# Designing a nanobody against a Spirochaetota acylphosphatase

A phenylalanine sits on a strand of this Spirochaetota acylphosphatase, flanked by valines and an aspartate, with a helix nearby. The starting nanobody approaches it with its CDR2 and CDR3 loops. Every structure and binding effect here is computed, and none is measured.

Target sequence: MISRLYNFRGYVQNVGFRSFVRNIVTQYGITGWVQNMSDGSVSALFEGEKSNIDNAIAKIVNGNGIVEVTDFVVVEEKYLQQRCFKSFFIKF

Starting nanobody: QVQLVESGGGLAQAGGSLRLSCAASGRTISDFTMAWFRQPPGKEREFVAAGAWSFDSTYYADSVKGRFTISRDNAKNTVYLQMNSLKPEDTAVYYCAAIDKRTFSRRGNARYWGQGTQVTVSS

Modelled complex:
Amino acid sequence: MISRLYNFRGYVQNVGFRSFVRNIVTQYGITGWVQNMSDGSVSALFEGEKSNIDNAIAKIVNGNGIVEVTDFVVVEEKYLQQRCFKSFFIKF
Amino acid sequence: QVQLVESGGGLAQAGGSLRLSCAASGRTISDFTMAWFRQPPGKEREFVAAGAWSFDSTYYADSVKGRFTISRDNAKNTVYLQMNSLKPEDTAVYYCAAIDKRTFSRRGNARYWGQGTQVTVSS
Repeated sequence: MISRLYNFRGYVQNVGFRSFVRNIVTQYGITGWVQNMSDGSVSALFEGEKSNIDNAIAKIVNGNGIVEVTDFVVVEEKYLQQRCFKSFFIKF
Repeated sequence: QVQLVESGGGLAQAGGSLRLSCAASGRTISDFTMAWFRQPPGKEREFVAAGAWSFDSTYYADSVKGRFTISRDNAKNTVYLQMNSLKPEDTAVYYCAAIDKRTFSRRGNARYWGQGTQVTVSS
């Protein structure tokens, strides 16, 4: 099980992106958080199995016709023995 | 240093197929997210496809999804773009690009670029 910290850029603030991310990642058993950043980007921490995170990212990047990720970076990745978060939440 | 050399471009009829190759040297393609971009005549360079294989993922522009497939052969250090069901709108110079493996970009923020290969699709 891993933890990954993503930073997303694009049409990702004020377009329902955080709710879009939460709806996708909970289908894959991912816990963690998603947060708007002051520079217009969105950061998200995903905890889960690597394959589930990779599948969720593919859906997030494909978007929904309104949300558009133009870039992302994996800021940090580490192995977890156990989750730090019990759910996936929007962090303000 | 990485050098990227595209090949396999040329003239095709609408509905036809071409396969582009991007041979890399200097470093292994597994160190990168590998991508294809294209520049249509008189237009800006645009994203076509990316292989973010460190994340077991591939990404495609909507205009090529279902028609084009990015793949790789690590032993040959080569990336491919299989282009099926070609349209006149696919006419462009196609560029291979290498991006940091921890990233994905549709904006062409690549560290290394090939010199391009021309693809022309006639109706």

Numbering runs sequentially along each chain, not by an antibody scheme. All edits are in the binder, and each mutant is compared with the best design so far, called the parent sequence.

## 1. p.Phe55Tyr/p.Arg106Thr

Following p.Phe55Tyr/p.Arg106Thr, the binder is predicted to bind less tightly. In the parent sequence, Phe55 in CDR2 rests against target Arg4, Phe72 and Val74, while Arg106 in CDR3 hydrogen-bonds to the backbone of target Val61, Val69 and Thr70. Threonine probably lacks that reach, but the mutant has no reliable pose and either edit could be responsible.

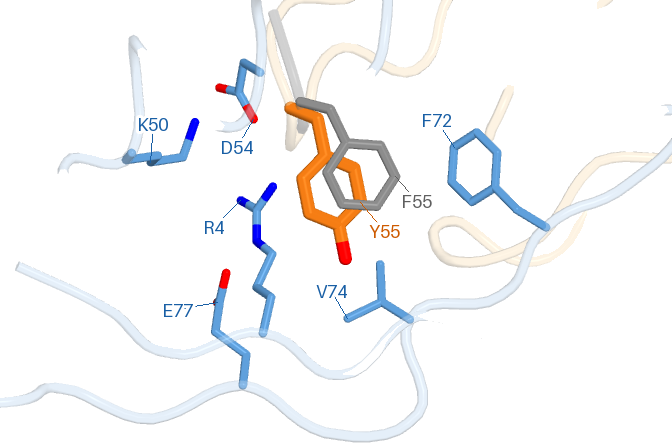
The p.Phe55Tyr edit, overlaid on the parent pose near target Arg4, Phe72 and Val74, with the old side chain gray, the new one orange and target residues blue. Dashes in these pictures mark polar contacts in a single prediction; a bond that most other predictions lack is treated as absent in the text.

## 2. p.Tyr59Lys/p.Arg106Lys

With p.Tyr59Lys/p.Arg106Lys, affinity will probably fall sharply. Binder Tyr59, in CDR2, gives up the ring that covers target Val61. Lysine at 106 keeps the charge but lacks arginine's broad hydrogen-bonding head. Either loss could explain why no dependable pose emerges.

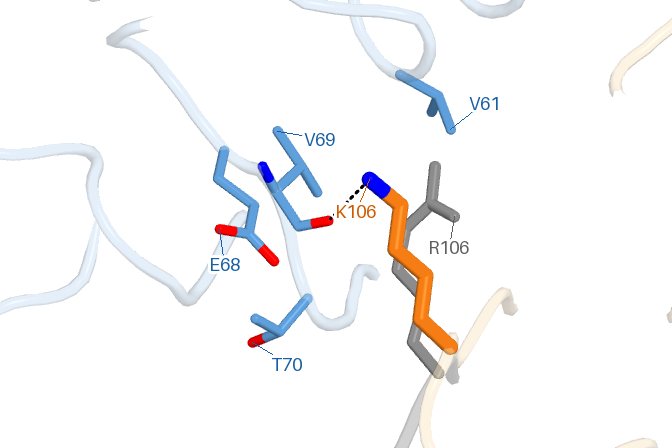
The p.Arg106Lys edit beside target Val61, Glu68, Val69 and Thr70.

## 3. p.Asp56Glu/p.Phe104Ser

Introduced into the parent sequence, p.Asp56Glu/p.Phe104Ser produces a large predicted loss in binding. Binder Asp56, in CDR2, forms a salt bridge with target Lys50 but lies near the like charge of target Asp54, and glutamate keeps that charge. Binder Phe104, in CDR3, packs against target Val61 and Phe72, a nonpolar patch that serine can hardly cover. The mutant's placement is uncertain.

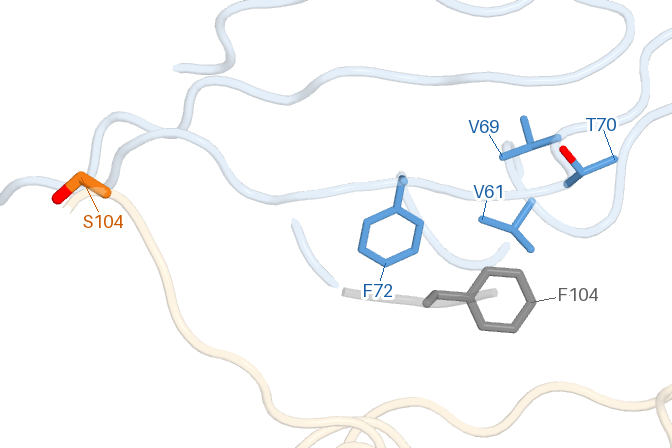
The p.Phe104Ser edit, overlaid on the parent pose near target Val61 and Phe72.

## 4. p.Arg102Val

Put simply, p.Arg102Val is expected to make the binder stick less tightly, and its pose becomes unreliable. Binder Arg102, in CDR3, lies against target Val74 and pairs with it backbone to backbone. Valine can also make backbone bonds, so arginine's length or charge presumably contributes something.

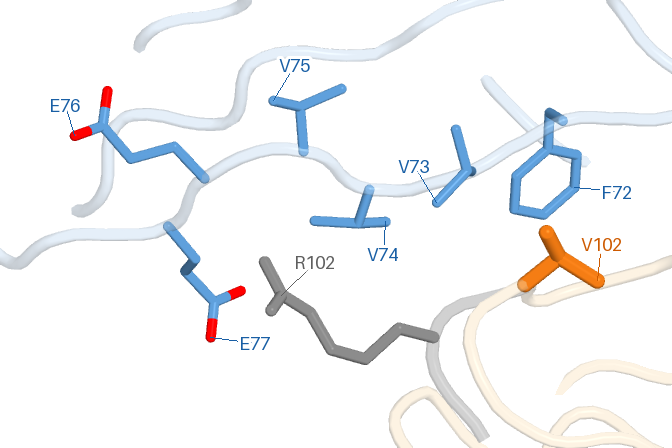
The p.Arg102Val edit, overlaid on the parent pose near target Val73 and Val74.

## 5. p.Phe55Trp/p.Arg102Gln

Predicted affinity for the p.Phe55Trp/p.Arg102Gln mutant goes down. Tryptophan enlarges the ring facing target Arg4, Phe72 and Val74, and glutamine removes the charge beside target Val74. Without a trustworthy pose, the cause stays open.

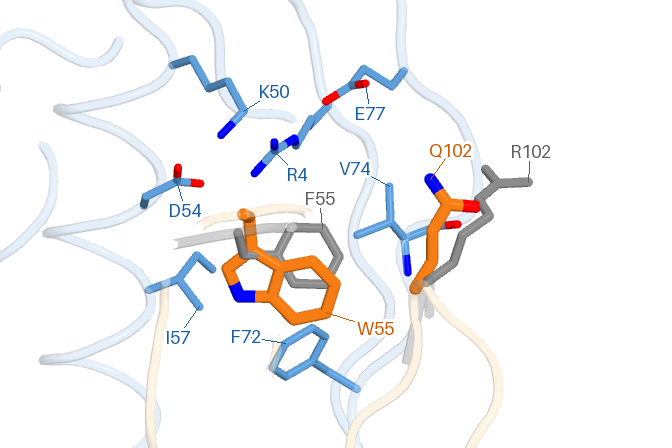
The p.Phe55Trp/p.Arg102Gln edits, overlaid on the parent pose near target Arg4, Phe72 and Val74.

## 6. p.Phe55Glu/p.Arg107Ser

Following p.Phe55Glu/p.Arg107Ser, the binder is predicted to bind about as tightly as the parent sequence, which is retained. Binder Glu55 makes no lasting contact. In CDR3, Ser107 hydrogen-bonds to target Asp71, replacing arginine's salt bridge there and its packing against target Thr70 and Asp71. Binder Thr103 leaves target Val73, while binder Tyr59 gains contact with target Phe72, perhaps offsetting the losses.

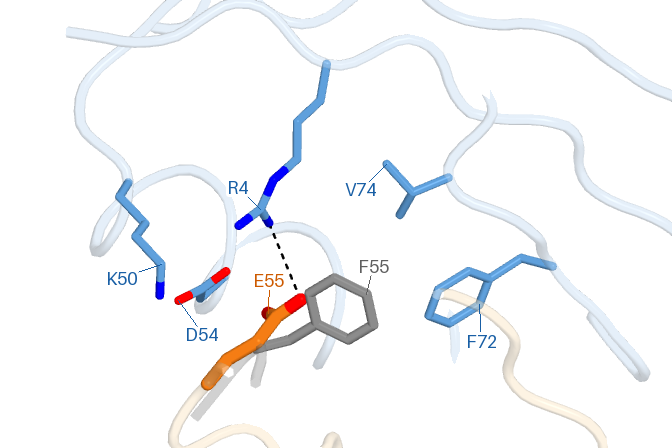
The p.Phe55Glu edit near target Arg4, Phe72 and Val74.

## 7. p.Ser54Gln/p.Ser57Trp

With p.Ser54Gln/p.Ser57Trp, both in CDR2, affinity will probably decrease. Binder Ser54 makes a backbone hydrogen bond to target Lys50, and binder Ser57 only grazes Asp54 and Ala58 on the target's helix. Tryptophan may be too bulky there, though the mutant has no firm pose to confirm it.

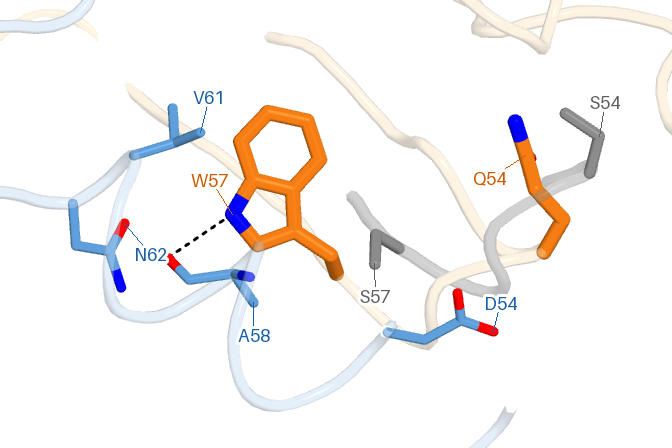
The p.Ser54Gln/p.Ser57Trp edits near target Asp54, Ala58 and Val61.

## 8. p.Phe55Tyr/p.Phe104Thr

Introduced into the parent sequence, p.Phe55Tyr/p.Phe104Thr produces a steep predicted loss in binding, with no convincing pose. Tyrosine keeps a ring at 55, whereas threonine removes the one covering target Val61 and Phe72. As in mutant 3, suspicion falls on binder position 104.

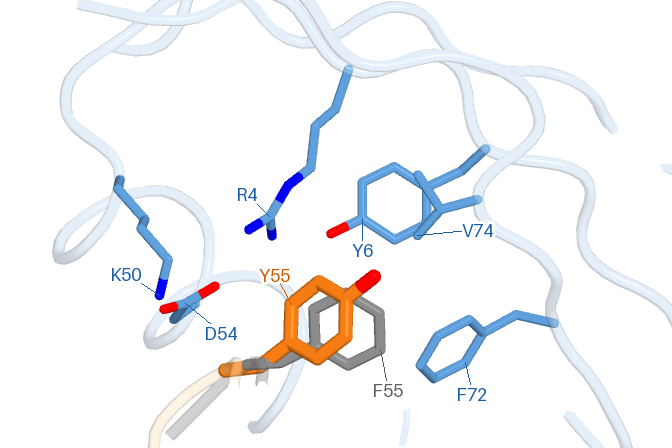
The p.Phe55Tyr edit, overlaid on the parent pose near target Arg4, Phe72 and Val74.

## 9. p.Asp56Asn/p.Ser57Leu

Put simply, p.Asp56Asn/p.Ser57Leu is expected to make the binder stick much more tightly. Binder Asn56 gives up the salt bridge with target Lys50 but hydrogen-bonds to target Asp54, turning a likely repulsion into an attraction. Binder Leu57 packs against target Ala58 and Phe72, where serine offered little. Elsewhere, binder Arg106 gains packing and a salt bridge with target Glu68, and binder Thr103 loosens from target Val73. Both edits plausibly help, and the pair becomes part of the parent sequence.

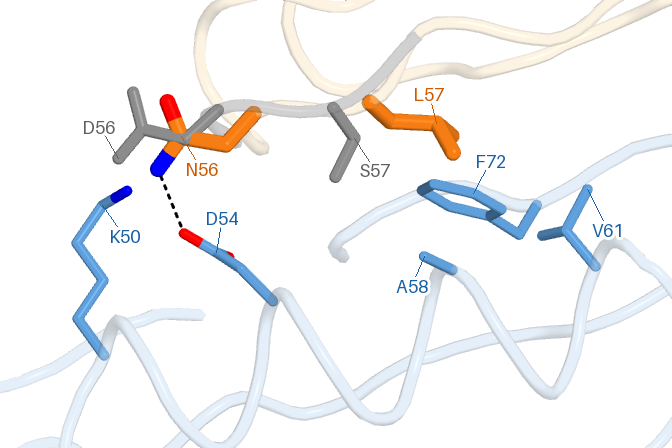
The p.Asp56Asn/p.Ser57Leu edits beside target Lys50, Asp54, Ala58 and Phe72.

## 10. p.Thr103Val/p.Arg106Glu

Predicted affinity for the p.Thr103Val/p.Arg106Glu mutant goes down sharply, and its pose is unresolved. Binder Thr103, in CDR3, only brushes target Phe72 and Val73, and valine is similar in size. The likelier cause is binder Glu106, which puts negative charge where arginine paired with target Glu68.

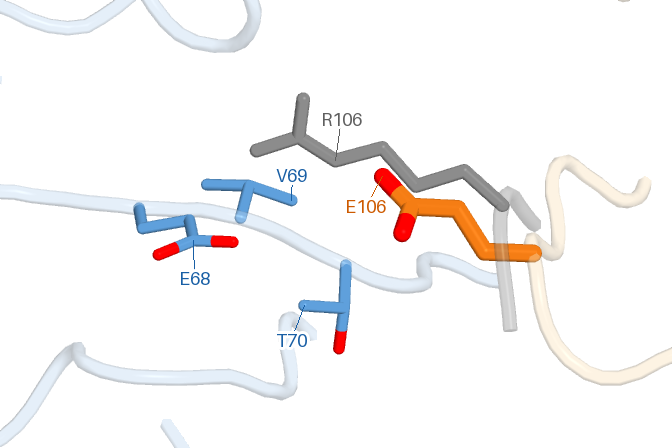
The p.Arg106Glu edit beside target Glu68, Val69 and Thr70.

## 11. p.Ser54Arg/p.Phe55Tyr

Following p.Ser54Arg/p.Phe55Tyr, the binder is predicted to bind more tightly. Binder Arg54 keeps the backbone bond to target Lys50 and adds a salt bridge with target Glu77. Binder Tyr55 covers target Arg4, Phe72 and Val74 as phenylalanine did. The new charge pair is the evident difference, although it is not tested alone. Both edits join the parent sequence.

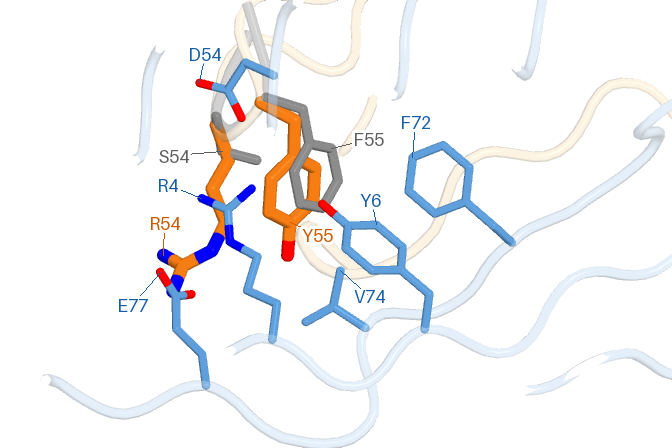
The p.Ser54Arg/p.Phe55Tyr edits near target Arg4, Phe72, Val74 and Glu77.

## 12. p.Phe104Gln

With p.Phe104Gln, affinity will probably drop steeply, and no credible pose remains. This edit isolates binder position 104. Glutamine could still pair with the backbone of target Phe72, so the loss points to the ring's nonpolar packing against target Val61 and Phe72.

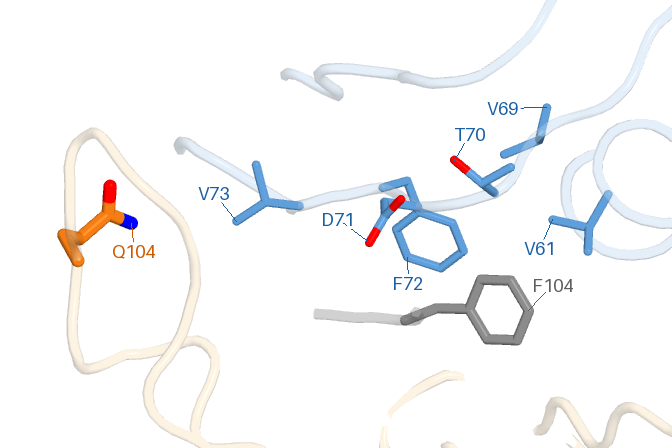
The p.Phe104Gln edit, overlaid on the parent pose near target Val61 and Phe72.

## 13. p.Phe32Tyr/p.Arg102Thr

Introduced into the parent sequence, p.Phe32Tyr/p.Arg102Thr produces a predicted loss in binding. Binder position 32, in CDR1, makes no persistent target contact with either ring, and binder Thr102 keeps the backbone bond to target Val74. The contacts do not explain the loss.

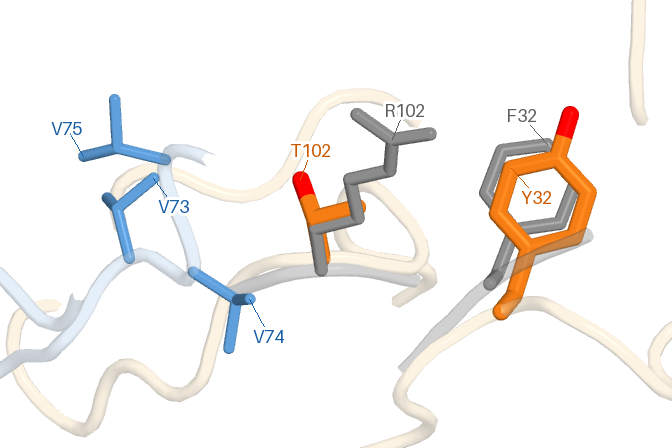
The p.Phe32Tyr/p.Arg102Thr edits, with target Val73, Val74 and Val75.

## 14. p.Phe104Arg/p.Arg107Ser

Put simply, p.Phe104Arg/p.Arg107Ser is expected to make the binder stick far less tightly, with no settled pose. Serine forfeits the salt bridge with target Asp71, but that edit was tolerated in mutant 6. Replacing a ring with a charge against target Val61 and Phe72 is probably the greater cost.

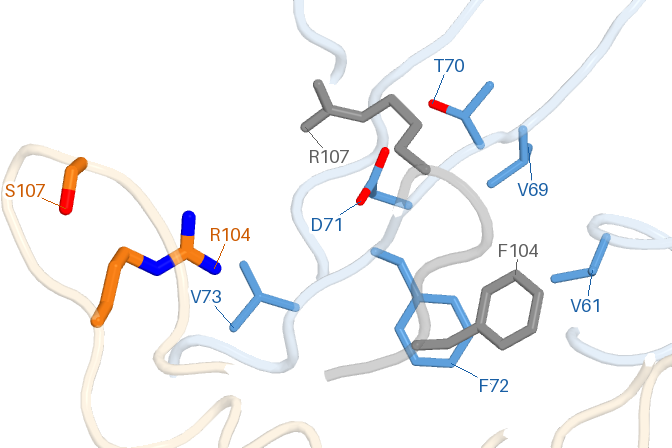
The p.Phe104Arg/p.Arg107Ser edits, overlaid on the parent pose near target Val61, Asp71 and Phe72.

## 15. p.Tyr55Phe/p.Leu57Trp

Predicted affinity for the p.Tyr55Phe/p.Leu57Trp mutant goes down greatly, and its placement is doubtful. Phenylalanine at 55 has already made the same contacts as tyrosine. More likely, tryptophan overfills the space leucine occupies against target Ala58 and Phe72, echoing mutant 7.

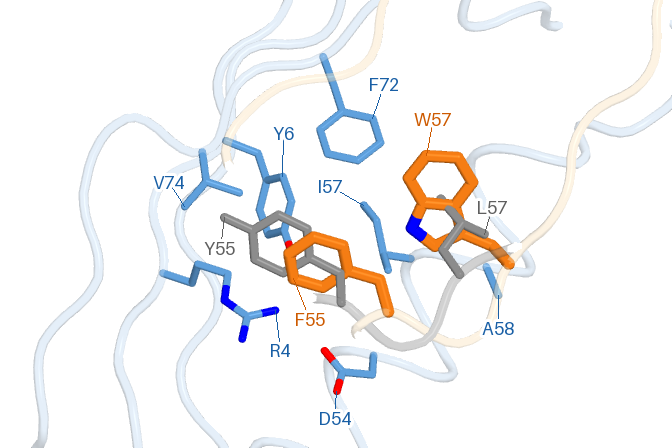
The p.Tyr55Phe/p.Leu57Trp edits near target Arg4, Ala58, Phe72 and Val74.

## 16. p.Arg102Asn

Following p.Arg102Asn, the binder is predicted to bind less tightly. Binder Asn102 keeps the backbone pairing with target Val74 and even adds a hydrogen bond to that residue's backbone, so the contacts leave the loss unexplained. Arginine's charge might suit this acid-bearing target strand at longer range.

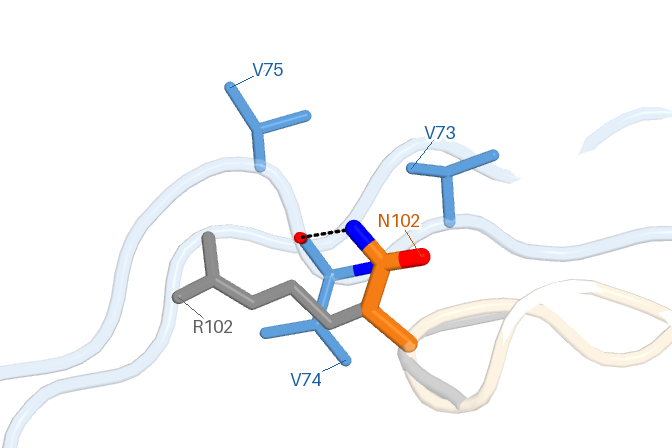
The p.Arg102Asn edit beside target Val73, Val74 and Val75.

## 17. p.Thr103Arg

With p.Thr103Arg, affinity will probably increase. Where threonine hardly reached, binder Arg103 packs against target Val73, presumably using its long nonpolar stem. The binder's framework Lys65 also gains a hydrogen bond to target Asn62. The edit is kept.

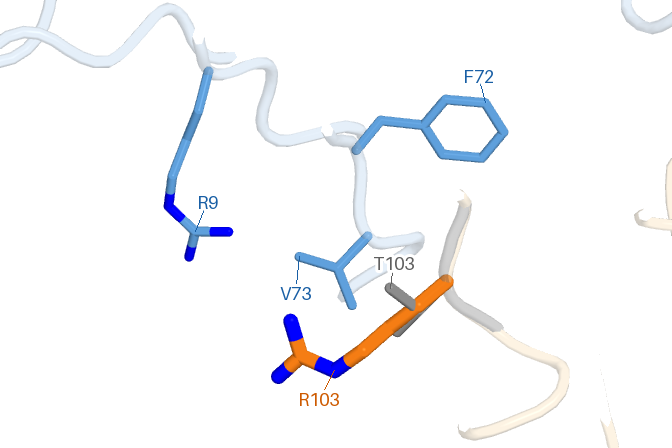
The p.Thr103Arg edit near target Arg9, Phe72 and Val73.

## The final design

Mutant 17 is the best overall, carrying p.Ser54Arg/p.Phe55Tyr/p.Asp56Asn/p.Ser57Leu/p.Thr103Arg. Its interface is modelled with confidence, and its predicted binding is far stronger than that of the starting nanobody.

Final sequence: QVQLVESGGGLAQAGGSLRLSCAASGRTISDFTMAWFRQPPGKEREFVAAGAWRYNLTYYADSVKGRFTISRDNAKNTVYLQMNSLKPEDTAVYYCAAIDKRRFSRRGNARYWGQGTQVTVSS

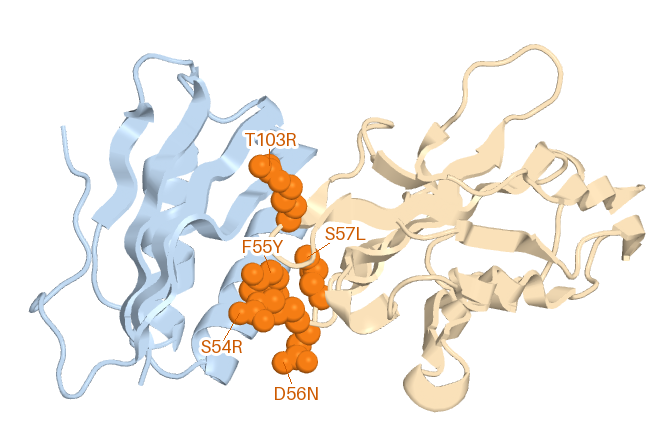
The final complex, with the target pale blue, the binder pale orange and side chains that differ from the start as orange spheres.

## What this target wants from a binder

The predictions favor nonpolar cover around target Phe72. Binder Phe104 is the clearest requirement, spanning target Val61 and Phe72. It is joined by a medium-sized leucine at 57 against target Ala58 and by the rings of binder Tyr59 and Tyr55, although the ring at 55 appears less essential.

Along the target's strand, the predictions favor CDR3 backbone pairing from binder positions 102, 104 and 106, with arginine at 102, 103 and 106. Binder Ser105 and Arg107 engage target Asp71, though serine may suffice at 107. In CDR2, they favor arginine at 54 reaching target Glu77 and a neutral hydrogen-bonding side chain at 56 facing target Asp54.

They disfavor small, polar or charged replacements at binder position 104 and the shorter, uncharged side chains tried at 102. On evidence from paired edits only, they also argue against tryptophan at 57, negative charge at 56 and replacing Arg106, even with lysine.